# Reshaping a minibinder against a plasmid maintenance system killer protein

The target was the plasmid maintenance system killer protein from Duganella.

Target sequence: MSFQAKEIRHKGLQRFWNSAGKDTSGISASKAKVTRAILVHLHTARSLDDLRGGLGVSKNFKQLSGHACRYSIEVNANWRITFDCADPHSGELTNIDLEDLHRRGGAKRH

Starting minibinder: NLKELIDKFADELDKILDILGKEVKKASGDSKDKAQKLFKKGLDLLDELEKISEDSEKGGKSPKKLKKLAESFISFLYEYRSFFPDLISKDQ

Predicted structure:
């Protein structure tokens, strides 16, 4: 698996990744190191199976309901990283986002 | 003082997880499995470090949790040094 920085749709998360974790202005500073470690894992895992195998159960790695190719990894109770993966064995990850579970009640409208 | 200790542990974990992530990408067989297991353990430790730091800022005091975490961190470092001695970046 790999991703290009341009596939990070959340602007604060993209700046954070491009600065190698130094610019935390657009993310939670208290969760910066965990957030970066998850992105490193997304960038280094060889497959979805390897990605799942490198995460503890508290990260709740799962495919999102109603989406064929979208997955989520929880940063903590408040934030999750989501992404598209069309090829589970070697594909590039796209549409990487950082979602605030509390800002809109954690519920998607739909 | 306590916050400084937690921050130092978290900084060291951040460095090691970056190294282990690169090793997971390069390695195969047993070395990949070891790097992947250690990455998972290190990420779990980092989660706990951030939780204890957050609790401490709210006035929580948990010397037993901190001792357990320090023991887990030392065990993690020992395992890392044992399995990947050539990857160790000393004094960094």
């Amino acid at each position: 698996m790999s991703f290009q920085a341009k596939e990070i749709r959340h602007k604060g998360l993209q700046r954070f990744w491009n600065s190698a974790g130094k610019d935390t202005s657009g993310i939670s500073a208290s969760k910066a190191k965990v957030t970066r470690a998850i992105l490193v894992h997304l960038h280094t895992a060889r497959s979805l199976d390897d990605l799942r195998g490198g995460l503890g159960v508290s990260k709740n790695f799962k495919q999102l309901s109603g989406h064929a190719c979208r997955y989520s990894i929880e940063v903590n109770a408040n934030w999750r990283i989501t992404f598209d993966c069309a090829d589970p064995h070697s594909g590039e990850l796209t549409n990487i986002d950082l979602e605030d579970l509390h800002r809109r009640g954690g519920a998607k409208r739909h | 003082n306590l916050k400084e200790l937690i921050d130092k542990f978290a900084d060291e974990l951040d460095k090691i997880l970056d190294i282990l992530g690169k090793e997971v990408k390069k390695a195969s067989g047993d070395s990949k499995d070891k790097a992947q297991k250690l990455f998972k353990k290190g990420l779990d430790l980092l989660d706990e470090l951030e939780k204890i730091s957050e609790d401490s800022e709210k006035g929580g005091k948990s010397p037993k949790k901190l001792k357990k975490l320090a023991e887990s961190f030392i065990s993690f470092l020992y395992e890392y040094r044992s399995f990947f001695p050539d990857l160790i970046s000393k004094d960094q």

All structures and changes in binding described here were computed, not measured.

## 1. Leu46His/Glu50Leu

This variant was predicted to bind far worse than the starting design, which remained the template. In the binder's second helix, Leu46 had rested against target Lys33 and Val34, and Glu50 against Lys31 and Val34. The variant could not be placed reliably on the target. Adding polarity at a hydrophobic contact and removing an acid beside lysines were both plausible causes.

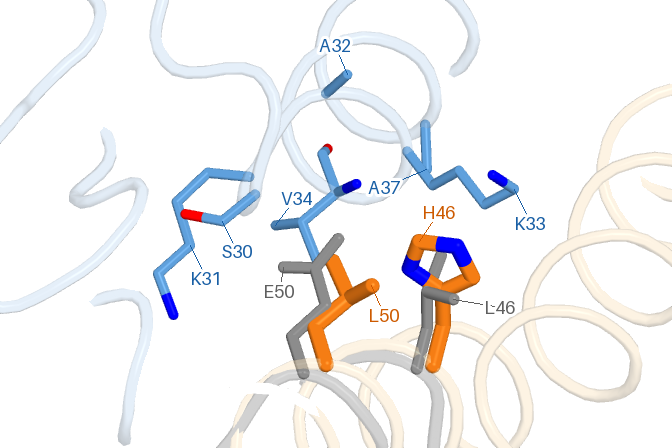
Leu46His/Glu50Leu laid onto the earlier pose near target Lys31, Lys33 and Val34, with old side chains in gray, new ones in orange and target residues in blue. Throughout, dashed lines are the polar contacts of just the one model drawn; only those that persist from model to model count as bonds in the text.

## 2. Leu17Asp/Lys25Ser

Predicted binding was sharply reduced. In the first helix, Leu17 had grazed target Ala37 and Val40, while Lys25 had contacted Thr44 and formed a backbone hydrogen bond with Arg46. No dependable binding geometry emerged. Aspartate may have suited those hydrophobic neighbors poorly, although shortening Lys25 could also have contributed.

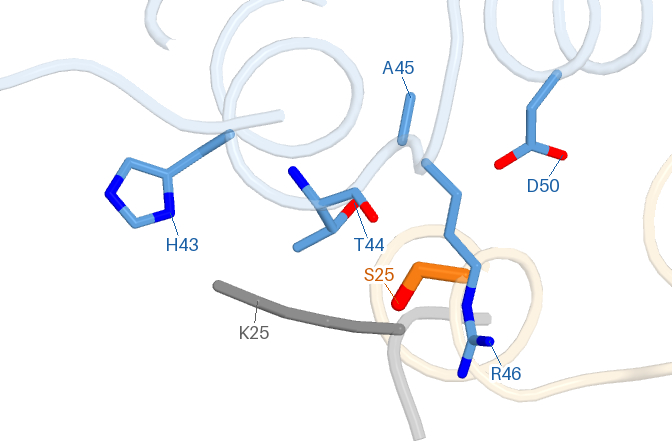
Lys25Ser near target Thr44 and Arg46.

## 3. Lys40Asn

Lys40Asn was predicted to impair binding severely. Lysine had stretched from the second helix along target Gly54, Leu55 and Gly56, whereas asparagine reached only Gly54. Binder Phe39 and Leu43 also lost contact with target Ala37 and Val34, respectively. The lysine's long carbon chain probably helped seat this helix against the target loop.

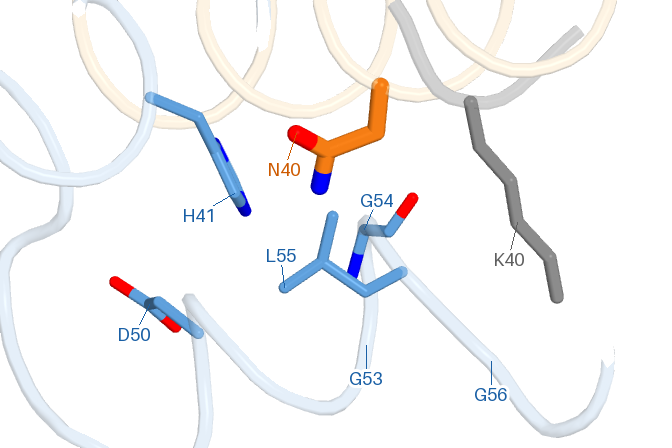
Lys40Asn beside target Gly54, Leu55 and Gly56.

## 4. Lys22Tyr/Gly59Ser

This pair was predicted to improve binding and became the template. Tyr22, in the first helix, only brushed target Thr44, as lysine had. Position 59, in the third helix, had no lasting target contact with either residue. The contacts did not explain the gain, and neither replacement could be credited alone.

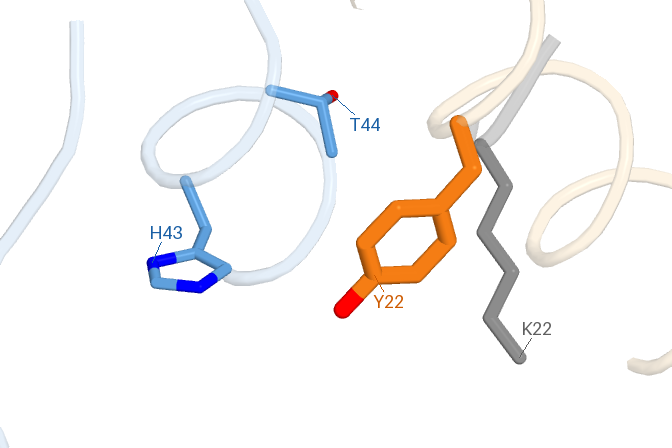
Lys22Tyr near target His43 and Thr44.

## 5. Lys40Asn

On the new template, Lys40Asn again ranked far lower. Lysine had still been lying along target Gly54, Leu55 and Gly56, and this time asparagine left the binder's placement uncertain. Failure in both backgrounds strengthened the case for a long side chain here.

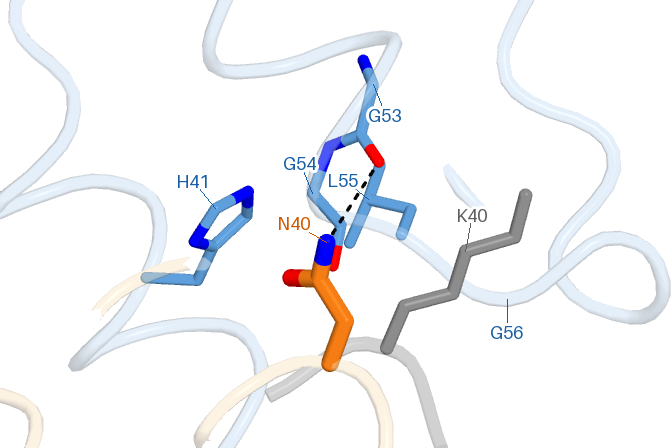
Lys40Asn near the target stretch from Gly53 to Gly56.

## 6. Asp14Leu/Lys51Asp

The variant was predicted to bind better and took over as the template. In the first helix, Leu14 gave up aspartate's salt bridge with target Arg36, but nestled against Lys33, Arg36 and Ala37. Lysine and arginine have greasy stems that a leucine can cover. In the second helix, Asp51 formed a salt bridge with target Lys31, where lysine had made no persistent contact.

Binder Asp47 and Glu50 also gained backbone hydrogen bonds with target Lys31 and Ala32, respectively. Better hydrophobic fit, better charge matching or both could have produced the gain.

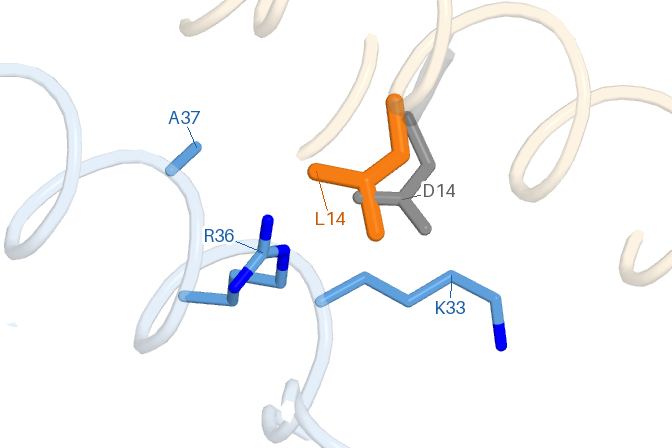
Asp14Leu beside target Lys33, Arg36 and Ala37.

## 7. Leu43Gln/Asp47Phe

These second-helix replacements were predicted to destabilize the complex. Leu43 had sat loosely among target residues including Val34, Ile38 and Leu55, while glutamine hydrogen-bonded to His41 and the Ala37 backbone. Phe47 touched target Val34, Leu55 and Lys59, but forfeited aspartate's salt bridges with Lys31 and Lys59 and its backbone hydrogen bond with Lys31. The new contacts apparently could not repay those losses.

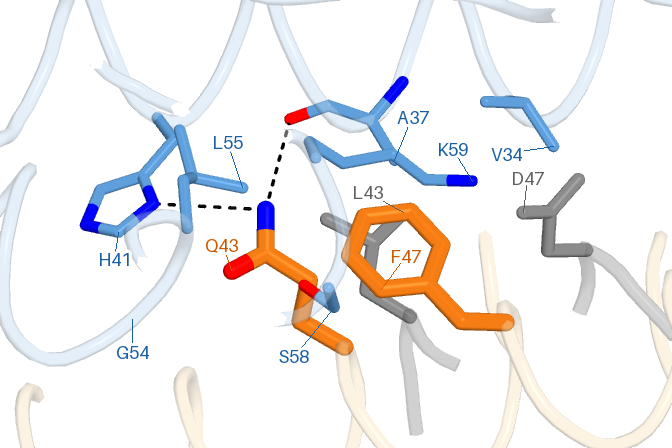
Leu43Gln/Asp47Phe among target Val34, Ala37, His41, Leu55 and Lys59.

## 8. Asp18Gln/Asp51Glu

Predicted binding was essentially unchanged, and the template was kept. In the first helix, Gln18 turned a salt bridge with target Arg36 into a hydrogen bond. Glu51 retained the negative charge but only skimmed target Lys31. Neither of the original salt bridges seemed essential, perhaps because water competes well for exposed charges.

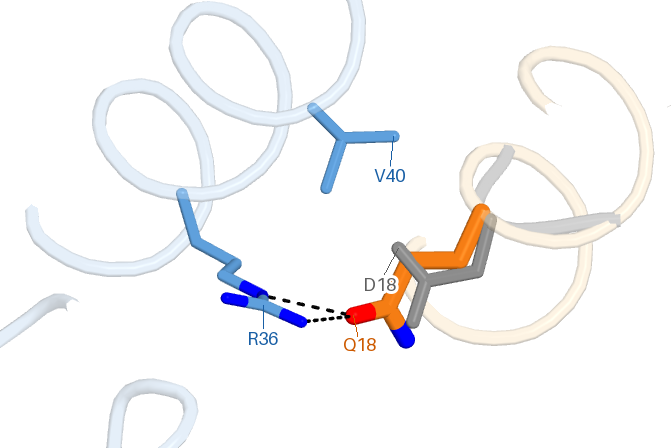
Asp18Gln near target Arg36 and Val40.

## 9. Asp18Ile/Asp51Leu

This variant ranked about level with the template and was not adopted. Both salt bridges disappeared, leaving Ile18 in faint contact with target Arg36 and Val40, and Leu51 with Lys31. The two positions thus appeared to tolerate hydrophobic as well as polar residues. The gain in variant 6 probably did not depend on the Asp51 salt bridge itself.

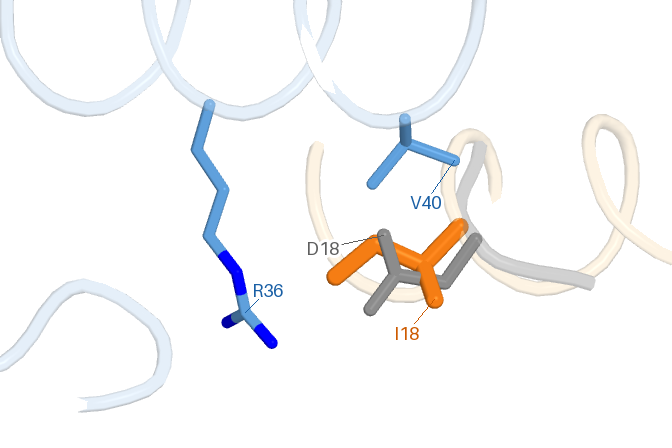
Asp18Ile near target Arg36 and Val40.

## 10. Lys40Ile/Asp47Met

Together, these were predicted to impair binding. Ile40 touched target His41 instead of the Gly54 to Gly56 stretch. Met47 lay against target Val34 and Ile38 but could not bridge to Lys31 or Lys59. As in variant 7, new hydrophobic contacts did not rescue a design lacking Asp47, though losing Lys40 could equally have been responsible.

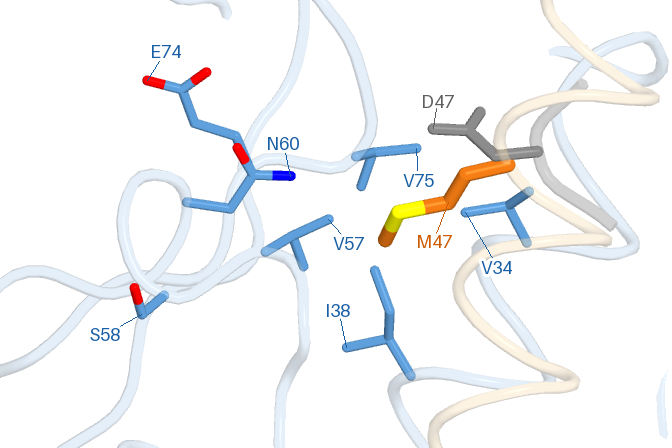
Asp47Met near target Val34, Ile38 and Ser58.

## 11. Phe39Met/Glu50Arg

The variant was predicted to bind much worse, and its position on the target was unresolved. Phe39, in the second helix, had leaned against target His41 and Gly54. Glu50 had hydrogen-bonded to the backbone of target Ala32, Lys33 and Val34, where a helix begins. Free backbone NH groups at a helix start suit a carboxylate, so arginine was a likely mismatch, although the lost aromatic ring may also have mattered.

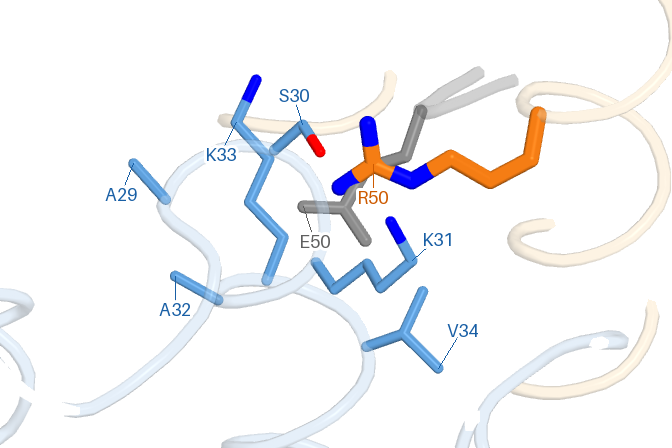
Glu50Arg beside target Lys31, Ala32, Lys33 and Val34.

## 12. Lys32Ser

Lys32Ser left predicted binding about the same and was not carried forward. Lysine, in the second helix, had formed a salt bridge with target Asp50. Serine hydrogen-bonded to target Arg46 instead, so one polar contact may simply have compensated for the other.

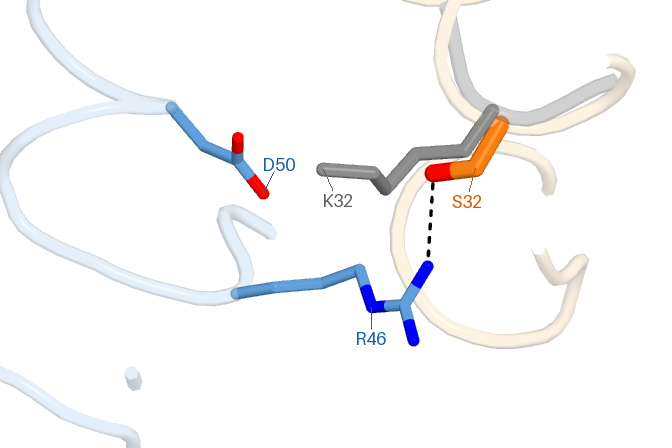
Lys32Ser near target Arg46 and Asp50.

## 13. Glu50Asn

With this replacement alone, predicted binding was reduced. The shorter, neutral asparagine hydrogen-bonded to the backbone of target Ser30 and abandoned the Ala32 to Val34 backbone. Binder Asp47 also lost its salt bridge and hydrogen bond with target Lys31. Polarity was apparently insufficient without glutamate's reach or charge.

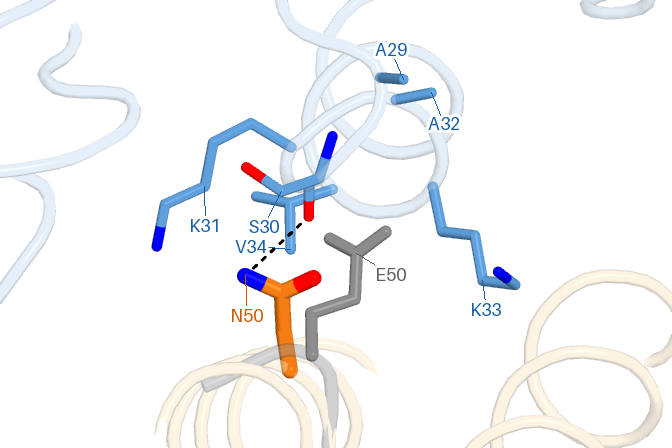
Glu50Asn beside the target segment from Ser30 to Val34.

## 14. Glu50Phe

Glu50Phe was predicted to destabilize the complex greatly. The ring contacted target Lys33, Val34 and Ala37 but could not replace glutamate's backbone hydrogen bonds. The binder shifted, and its Lys32 lost the salt bridge with target Asp50. Every replacement tried at position 50 had removed the carboxylate and ranked lower, suggesting that this group anchored the pose.

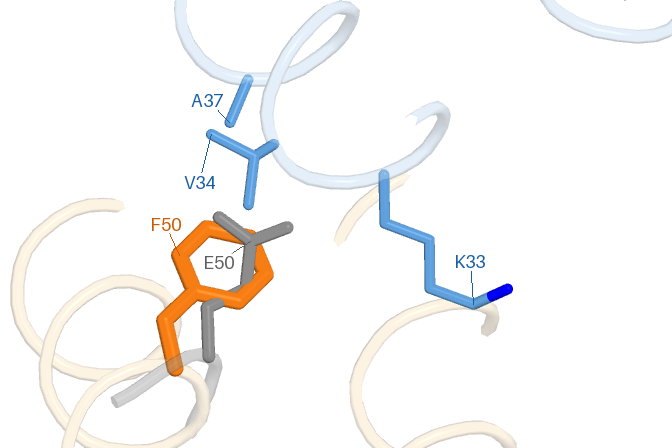
Glu50Phe near target Lys33, Val34 and Ala37, with the old binder laid onto the new pose.

## 15. Phe39Leu/Leu46Pro

This pair ranked far below the template, and no trustworthy arrangement of the complex was found. Phe39 had covered target His41 and Gly54, and Leu46 had met Lys33 and Val34. Proline lacks the backbone NH needed within a helix and may have distorted the second helix. The smaller side chain at position 39 was another possible cause.

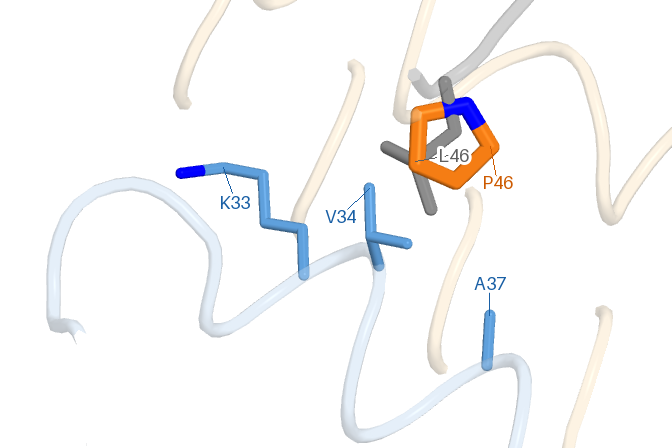
Leu46Pro near target Lys33, Val34 and Ala37.

## 16. Glu54Lys

Predicted binding hardly moved, so the template stayed. Both glutamate and lysine at this second-helix position touched target Ser30. That contact with a small, neutral residue appeared indifferent to charge.

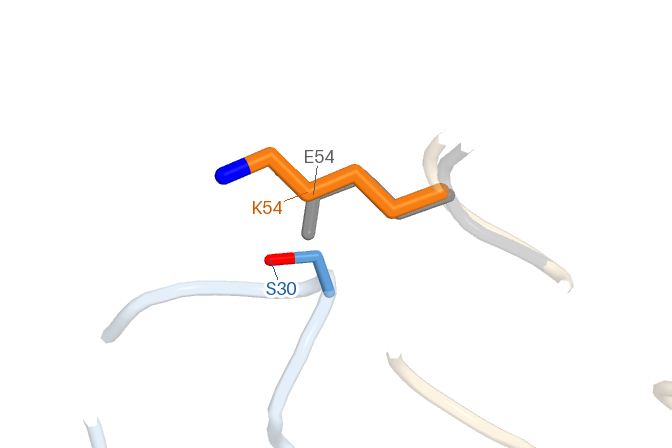
Glu54Lys beside target Ser30.

## 17. Leu43Phe/Asp47Gly

These replacements were predicted to impair binding heavily. Phe43 made firmer contact than leucine with target Val34, Ala37, Ile38 and Leu55, but binder Lys40 lost touch with Leu55. Gly47 gave up the salt bridges to target Lys31 and Lys59, and glycine also tends to loosen helices. Every variant lacking Asp47 had ranked lower, though each carried another replacement.

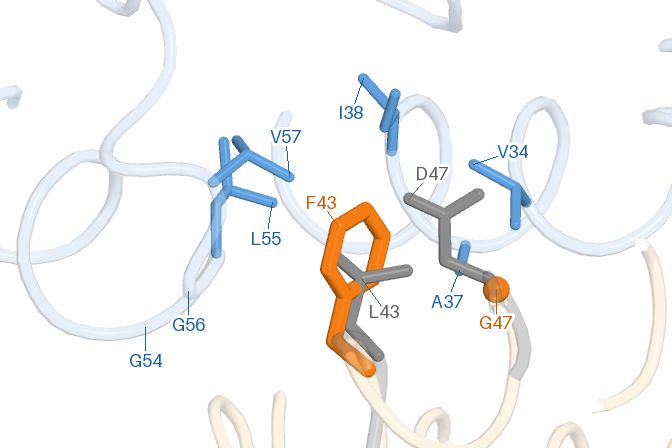
Leu43Phe/Asp47Gly near target Val34, Ala37, Ile38 and Leu55.

## 18. Gly21Ala

Gly21Ala was predicted to improve binding and became the template. Glycine, in the first helix, had formed a backbone hydrogen bond with target Thr44, whereas alanine rested against that residue. Its methyl group probably filled a small gap and may have steadied the helix. The gain came even though binder Gln36 lost some contact with target Asp50, and binder Asp11 with target Lys33.

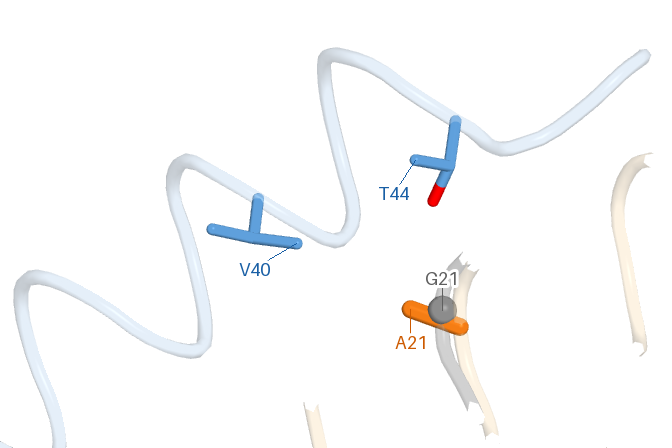
Gly21Ala near target Val40 and Thr44.

## What this target wants from a binder

The best design carried Asp14Leu/Gly21Ala/Lys22Tyr/Lys51Asp/Gly59Ser. It was predicted to bind far better than the starting design, with a confidently modelled interface.

Final sequence: NLKELIDKFADELLKILDILAYEVKKASGDSKDKAQKLFKKGLDLLDELEDISEDSEKSGKSPKKLKKLAESFISFLYEYRSFFPDLISKDQ

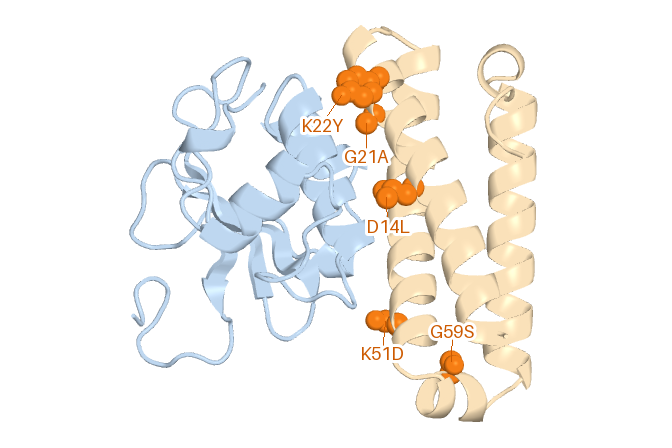
The final complex, with the target in pale blue, the binder in pale orange and side chains that differ from the start as orange spheres.

The predictions favored keeping the anchors on the binder's second helix. The clearest were Glu50, whose carboxylate met the target backbone from Ala32 to Val34, and Lys40, whose long chain followed target Gly54 to Gly56. Paired replacements also supported an acid at position 47, between target Lys31 and Lys59, and the hydrophobic set of Phe39, Leu43 and Leu46.

On the first helix, they favored a small alanine at position 21 against target Thr44. Leu14, against target Lys33 and Ala37, and Tyr22 also belonged to improved variants, though neither was tested alone. Binder positions 18, 32, 51 and 54 tolerated changes in charge.

The predictions argued against shortening Lys40 or replacing Glu50. Less directly, they warned against trading Asp47 for hydrophobic bulk, adding an acid at position 17, and putting proline or glycine into the middle of the second helix.